Engineer: The target is an Smr/MutS family protein, possibly a single domain of it: MAKTTKSYRIDTLDIESQGYTVDEAMRELRYFIEEMKKGNKIIAKVIHGYGSTGTGGAIKKSVENYLRTLQRQKQIKAFLPGNVYFVTGYVETREKYAKFLKADGANRHSNEGITYICFREP

The starting design is a 91-residue minibinder: LKEKFKKLAKKLLKAVKKHSKSFTKEKKEIFKKAKKEILSEVKKVNKDPRAMEDILYVAFQMILDLGLNKDKEVKSLFIATIETYEKIKAQ

A model of the two together, with the target as the first chain:
Amino acid sequence: MAKTTKSYRIDTLDIESQGYTVDEAMRELRYFIEEMKKGNKIIAKVIHGYGSTGTGGAIKKSVENYLRTLQRQKQIKAFLPGNVYFVTGYVETREKYAKFLKADGANRHSNEGITYICFREP
Amino acid sequence: LKEKFKKLAKKLLKAVKKHSKSFTKEKKEIFKKAKKEILSEVKKVNKDPRAMEDILYVAFQMILDLGLNKDKEVKSLFIATIETYEKIKAQ
């Protein structure tokens, strides 16, 4: 048996249901990311919502822009959409994080209101 | 497009089956369980909007657990299946 039985729990930040402004949500996200880095976490999940709910998807857009910047600066390895199994562009990255994504369960069906942040190689 | 999706999912299972002689006992059980799930969901594709996502999820885990994620035929069929789903969703 080559595989371990270790827990592959993903830490989660919910910035959708708190009634945050975009600025408040982004402050919470920055703090969360720093805490995950300090804890040497491999991957985490952000619940930010989407589309026509709340601020019309502004939190999602701001999260994506920020994570794109962090990836370009090499402060994170990648970020993955909540529809990670259902788009061709993520096949190789989801292989790397497959055990965490499987254990999360929330990604079994497409969820545009979440994003995974990948800090380190597993 | 849904009929193409179903045909690709079945072709994927056939491509995986070509490797079954080399599977360990554990891998044979993984394939048997995944195949049963996928074929069950194939019957629902026209009625249940979540069936295609269930198929893709199960197929991904099966391919990875069987060590077939780098097999050219298996990978190509899996990618084609995702692409077909993407086209259906875009309608």

How does it sit?

Analyst: Every structure and effect on binding here comes from computational prediction, with nothing measured. The binder's third and fourth helices lie against target loops at Tyr85 to Thr88 and Arg108 to Ser110, and against helical residues including Arg94, Glu95 and Lys102.

Engineer: The first step swaps the binder's Glu53 to Ile and Asp65 to Tyr, in helix 3. What happens?

Analyst: The pair is predicted to bind far worse. Glu53 rests against target Phe86, His109 and Ser110 and hydrogen-bonds to the Ser110 backbone, which an isoleucine side chain cannot do. Asp65 only grazes target Lys102. The variant has no reliable placement, and neither swap can be blamed alone.

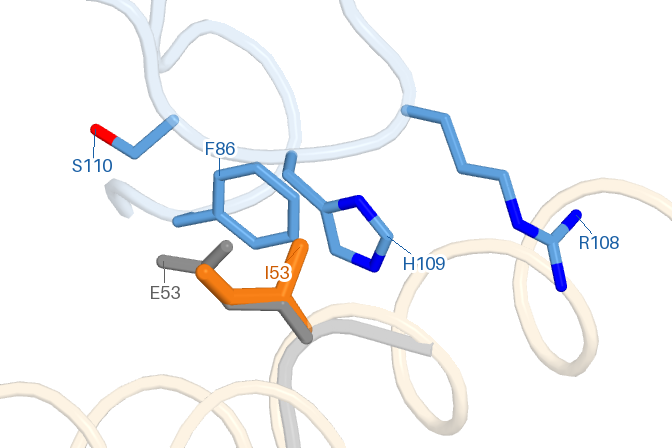
Glu53 to Ile overlaid on the earlier pose, with the old side chain gray, the new one orange, and target Phe86, Arg108, His109 and Ser110 blue. Throughout, dashed lines are the polar contacts of just the one model drawn; the text counts only contacts that most of the models share.

Engineer: And Phe60 to Ile, in the same helix?

Analyst: Computed binding goes up, making this the running best. Phenylalanine contacts target Tyr85, Arg94, Glu95 and Ala98, while isoleucine keeps only Tyr85. Binder Glu53 gains a hydrogen bond to target Ser110, and binder Asp54 loses its salt bridge to target Arg108. These contacts don't clearly explain the gain.

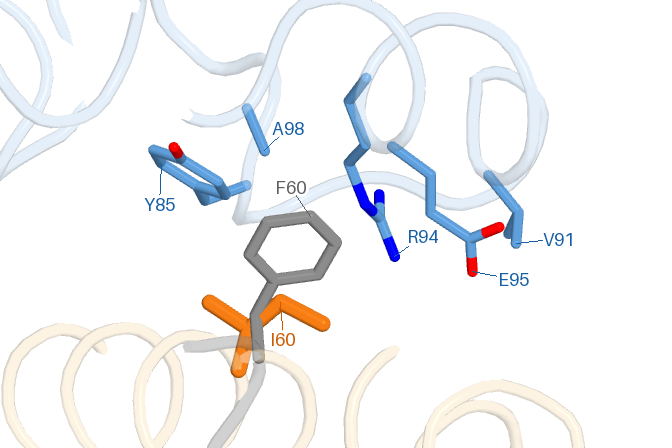
Phe60 to Ile beside target Tyr85, Arg94, Glu95 and Ala98.

Engineer: What about Ile82 to Ser with Glu86 to Val, in helix 4?

Analyst: Together they are predicted to destabilize the complex greatly. Ile82 nestles against target Val87 and Thr88, and Glu86 hydrogen-bonds to the Thr88 backbone. Their smaller replacements hardly reach that loop, so lost packing and lost bonding may both matter.

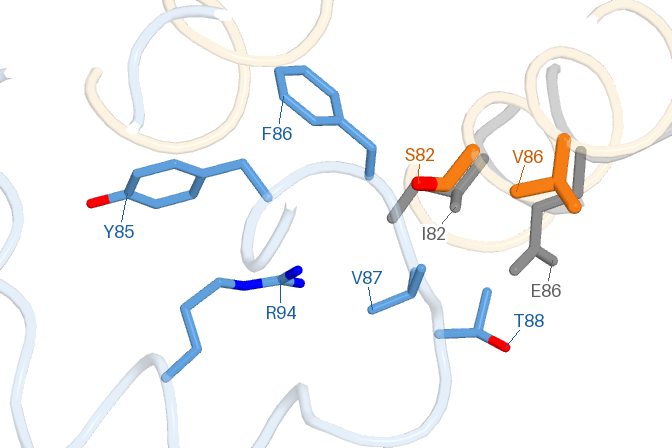
Ile82 to Ser and Glu86 to Val along target residues Tyr85 through Thr88.

Engineer: Glu53 to Phe?

Analyst: Computed binding drops steeply, and no dependable pose emerges. The ring cannot reproduce glutamate's hydrogen bonding to target Ser110, a plausible cause.

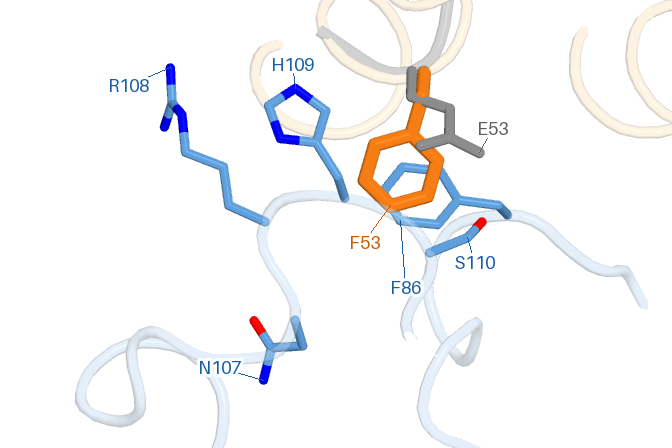
Glu53 to Phe overlaid on the earlier pose, near target Phe86, His109 and Ser110.

Engineer: How does Gln61 to Val fare, in helix 3?

Analyst: It is predicted to bind much worse. Valine still meets target Lys102 but lacks the amide that hydrogen-bonds to target Tyr85. Binder Asn69 and Lys70 also lose their polar links to target Glu95, suggesting the disturbance spreads.

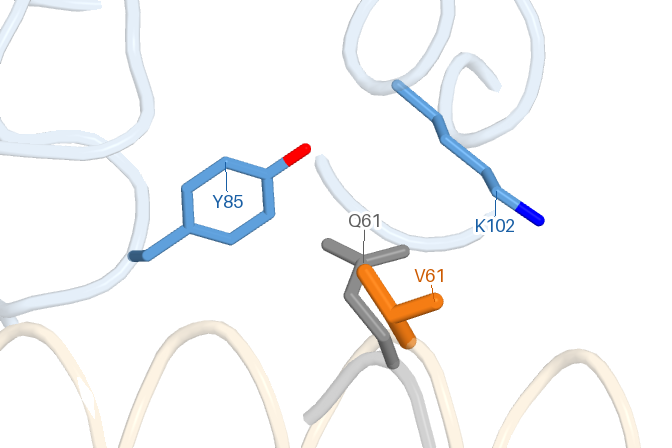
Gln61 to Val with target Tyr85 and Lys102.

Engineer: Glu53 to Val?

Analyst: That is predicted to be very damaging, leaving the binder's placement uncertain. A small nonpolar side chain fares like a large one, which points to the missing polar bonds with target Ser110 more than to size.

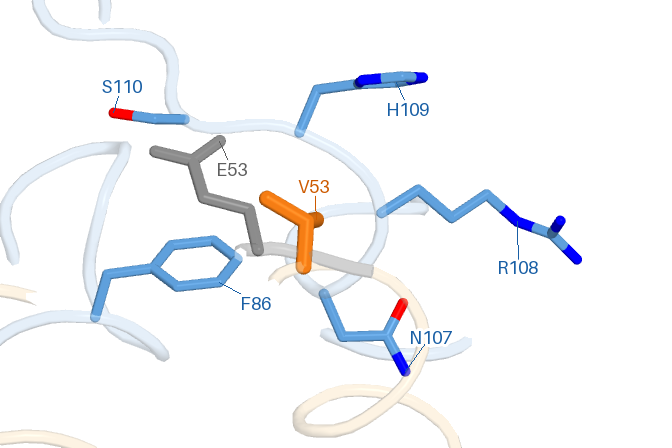
Glu53 to Val near target Phe86, His109 and Ser110.

Engineer: Arg50 to Ser plus Tyr57 to Gly, both in helix 3?

Analyst: Computed binding falls sharply, with no trustworthy pose. In the running best, Arg50 leans on target His109, and Tyr57 covers target Tyr85, Phe86 and Arg108. Glycine removes that surface and may loosen the helix, though the swaps' effects can't be separated.

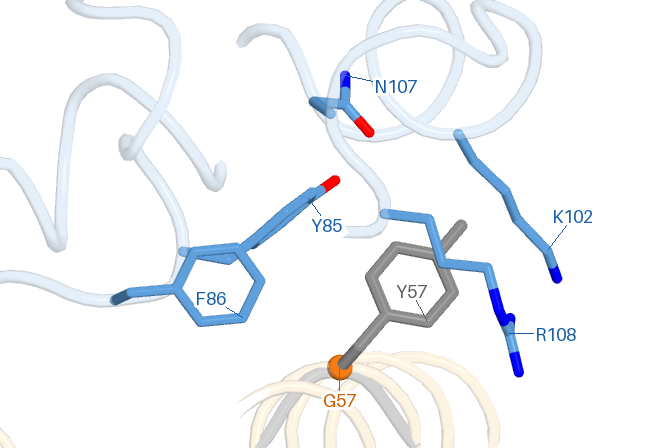
Tyr57 to Gly overlaid on the earlier pose, near target Tyr85, Phe86 and Arg108.

Engineer: What does Ile82 to Thr do?

Analyst: It is predicted to diminish binding severely, and the binder finds no clear position. Threonine is similarly branched but smaller and polar, so the packing against target Val87 and Thr88 probably needs more hydrocarbon.

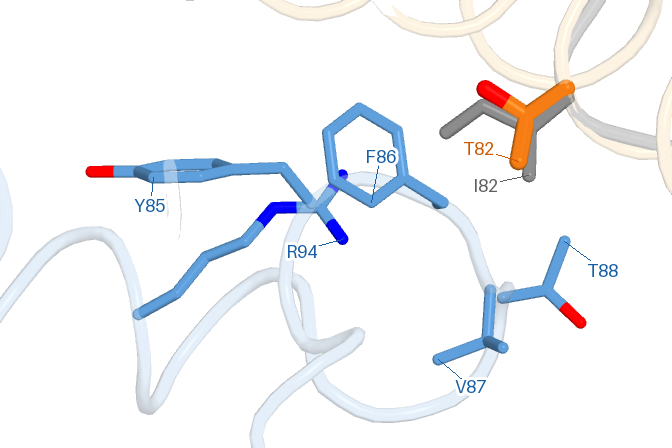
Ile82 to Thr overlaid on the earlier pose, by target Phe86, Val87 and Thr88.

Engineer: Glu53 to Phe together with Glu86 to His?

Analyst: This step is predicted to bind far worse and yields no reliable complex. It removes the glutamates that bond to target Ser110 and Thr88. Since Phe53 alone has a similar outcome, it says little about His86.

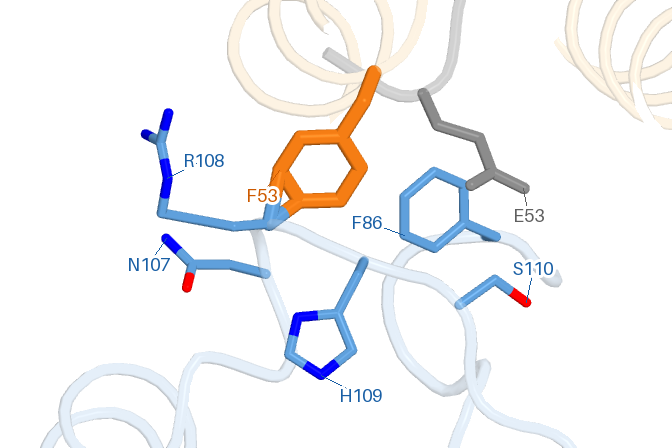
Glu53 to Phe beside target Phe86, Arg108, His109 and Ser110.

Engineer: And the binder's own Tyr85 to Asp, in helix 4?

Analyst: Computed binding goes far down, and the pose becomes uncertain. The tyrosine lies against target Phe86, and a short, charged side chain is probably a poor partner for that ring.

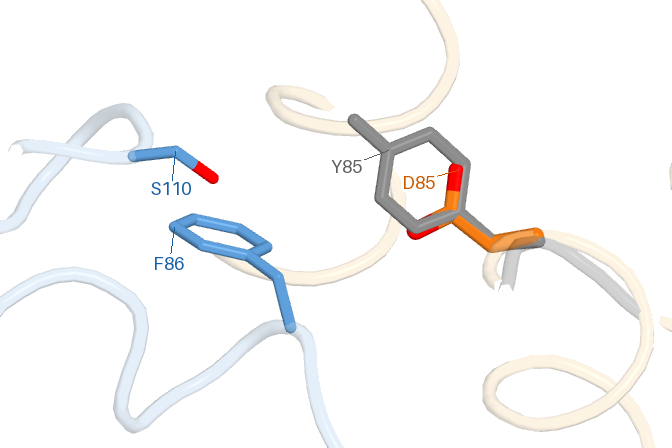
Binder Tyr85 to Asp overlaid on the earlier pose, with target Phe86 and Ser110.

Engineer: Suppose Ile60 goes back to Phe, alongside Gln61 to Asp?

Analyst: The combination is predicted to bind worse. Phe60 regains target Arg94 and Glu95, while Asp61 trades the hydrogen bond to target Tyr85 for a salt bridge with target Lys102. The reversal undoes an earlier gain, so aspartate need not be responsible.

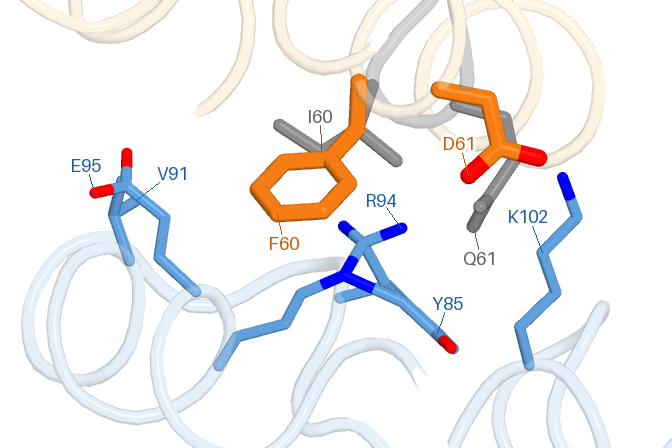
Ile60 to Phe and Gln61 to Asp facing target Tyr85, Arg94, Glu95 and Lys102.

Engineer: Tyr57 to Asp?

Analyst: It is predicted to be strongly destabilizing, with no settled pose. Aspartate could in principle pair with target Arg108, but the ring's broad contact with that residue and target Tyr85 and Phe86 seems to matter more.

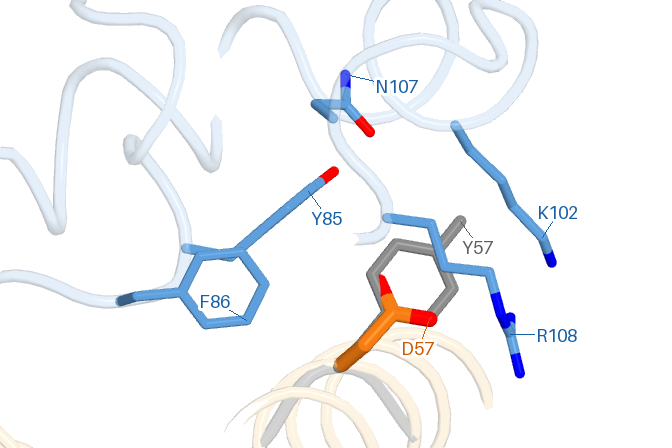
Tyr57 to Asp overlaid on the earlier pose, near target Tyr85, Phe86 and Arg108.

Engineer: How about Gln61 to Phe with Ile82 to Leu?

Analyst: Computed binding goes down. Phe61 adds contact with target Ala98, and Leu82 with target Phe86. However, the hydrogen bond to target Tyr85 disappears, as does binder Lys70's salt bridge to target Glu95. Extra packing apparently doesn't repay those losses, though neither swap is isolated.

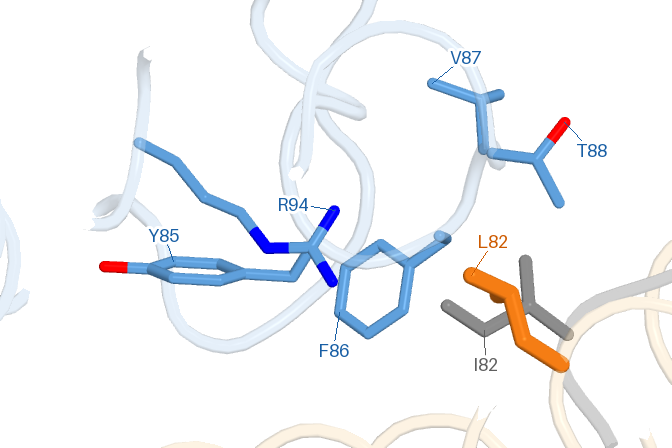
Ile82 to Leu against target Phe86, Val87 and Thr88.

Engineer: Leu56 to Trp, in helix 3?

Analyst: That is predicted to be highly damaging, and the binder cannot be placed with confidence. Leucine already sits against target Phe86, so the bulky indole may not have room.

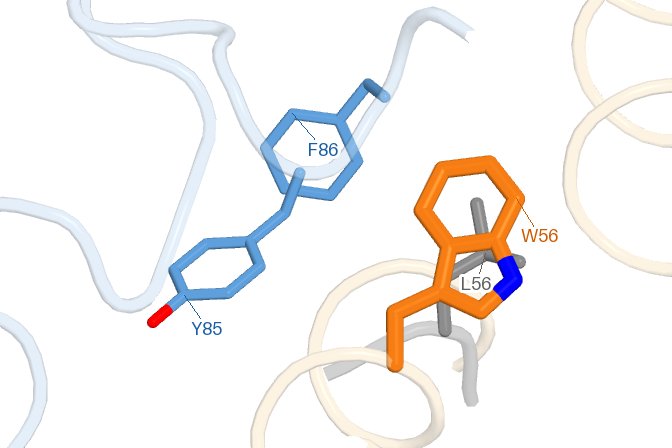
Leu56 to Trp next to target Tyr85 and Phe86.

Engineer: And nearby Asp54 to Gln?

Analyst: It is predicted to diminish binding. Aspartate touches and hydrogen-bonds to target His109, whereas the longer, neutral glutamine only brushes it. Binder Glu53 also loses its His109 contact and a hydrogen bond to target Ser110, so Asp54 may help seat its neighbour.

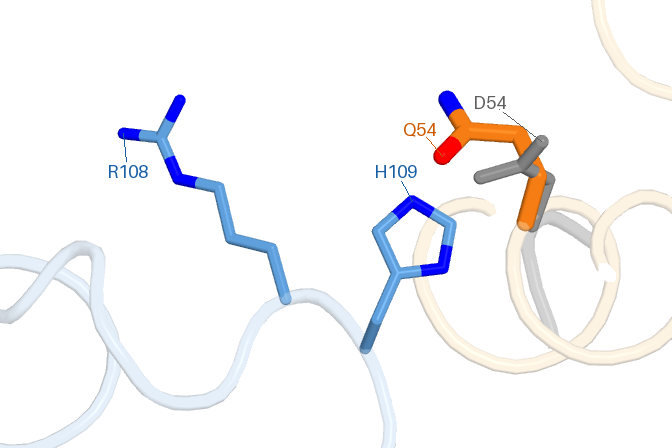
Asp54 to Gln with target Arg108 and His109.

Engineer: Ile79 to Leu, in helix 4?

Analyst: This is predicted to boost binding, and it joins Ile60 in the running best. Isoleucine skims target Thr88, while leucine also reaches lightly toward target Val91 and Arg94. Such faint contacts explain little, but leucine's greater preference for helices may contribute.

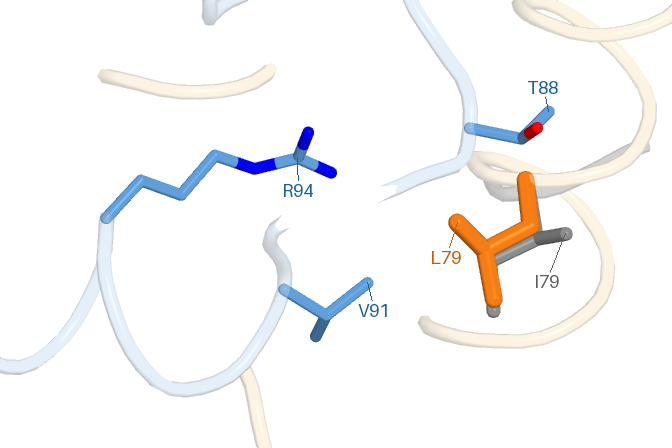
Ile79 to Leu near target Thr88, Val91 and Arg94.

Engineer: What about Ile60 to Phe, with Phe78 to His in helix 4?

Analyst: The pair is predicted to be advantageous and becomes the running best. Phe60 extends from target Tyr85 across Arg94, Glu95 and Ala98, and binder Leu64 gains contact with that Glu95. Position 78 only grazes target Arg94, before and after. Since isoleucine wins at 60 earlier, either His78 helps or the preference depends on surroundings such as Leu79.

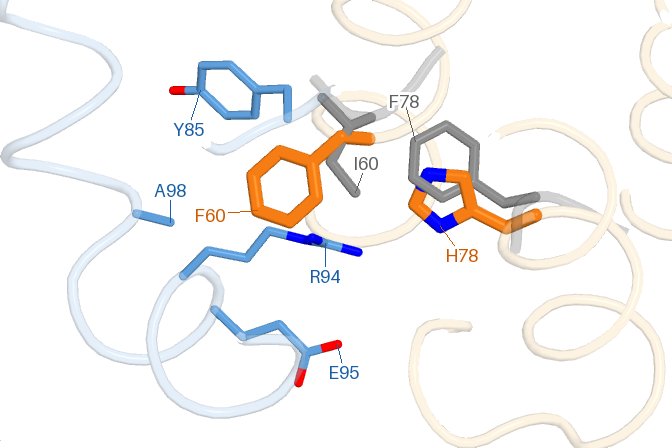
Ile60 to Phe and Phe78 to His with target Tyr85, Arg94, Glu95 and Ala98.

Engineer: Ile82 to Tyr?

Analyst: It is predicted to bind far worse, without a credible pose. Isoleucine now fits against target Phe86, Val87 and Thr88, where a long aromatic side chain probably crowds the loop.

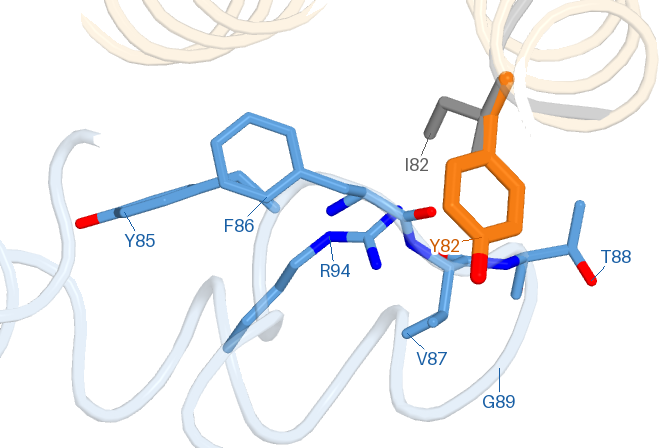
Ile82 to Tyr overlaid on the earlier pose, by target Phe86, Val87 and Thr88.

Engineer: And its neighbour, Glu83 to Ala?

Analyst: That is predicted to be tolerated, with binding about unchanged, so the running best keeps glutamate. Either residue scarcely meets target Thr88, suggesting a peripheral position.

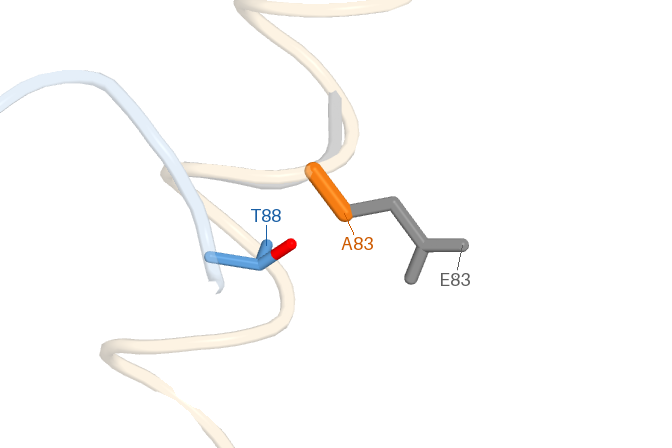
Glu83 to Ala beside target Thr88.

Engineer: Which design is best overall?

Analyst: The one carrying Phe78 to His and Ile79 to Leu, with Phe60 restored, which is predicted to bind far better than the start through a confidently modelled interface: LKEKFKKLAKKLLKAVKKHSKSFTKEKKEIFKKAKKEILSEVKKVNKDPRAMEDILYVAFQMILDLGLNKDKEVKSLHLATIETYEKIKAQ

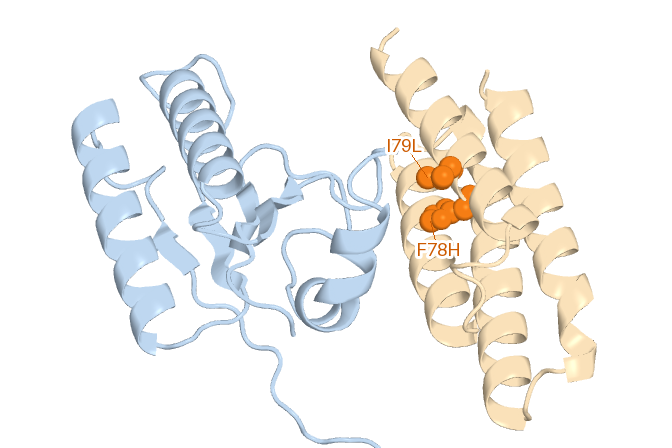
The final complex, with the target pale blue, the binder pale orange and side chains that differ from the start as orange spheres.

Engineer: So what does this target want from a binder?

Analyst: The predictions favor closely fitted packing around the target's Tyr85 to Thr88 loop. On the binder, that means tyrosine rings at 57 and 85 and medium aliphatic side chains, Leu56 and Ile82. They also favor acidic Glu53 and Asp54 facing target Arg108 to Ser110. Binder Glu86 bonds to target Thr88, although no step isolates its value.

Toward the target's helical residues, the predictions favor a hydrophobic side chain at binder position 60, Phe or Ile depending on context, and leucine at 79. Glutamine is preferred to valine at 61, though its hydrogen bond is absent from the final model. The swaps to avoid are nonpolar residues at 53, aspartate in place of either tyrosine, large rings at 56 or 82, and small polar residues at 82.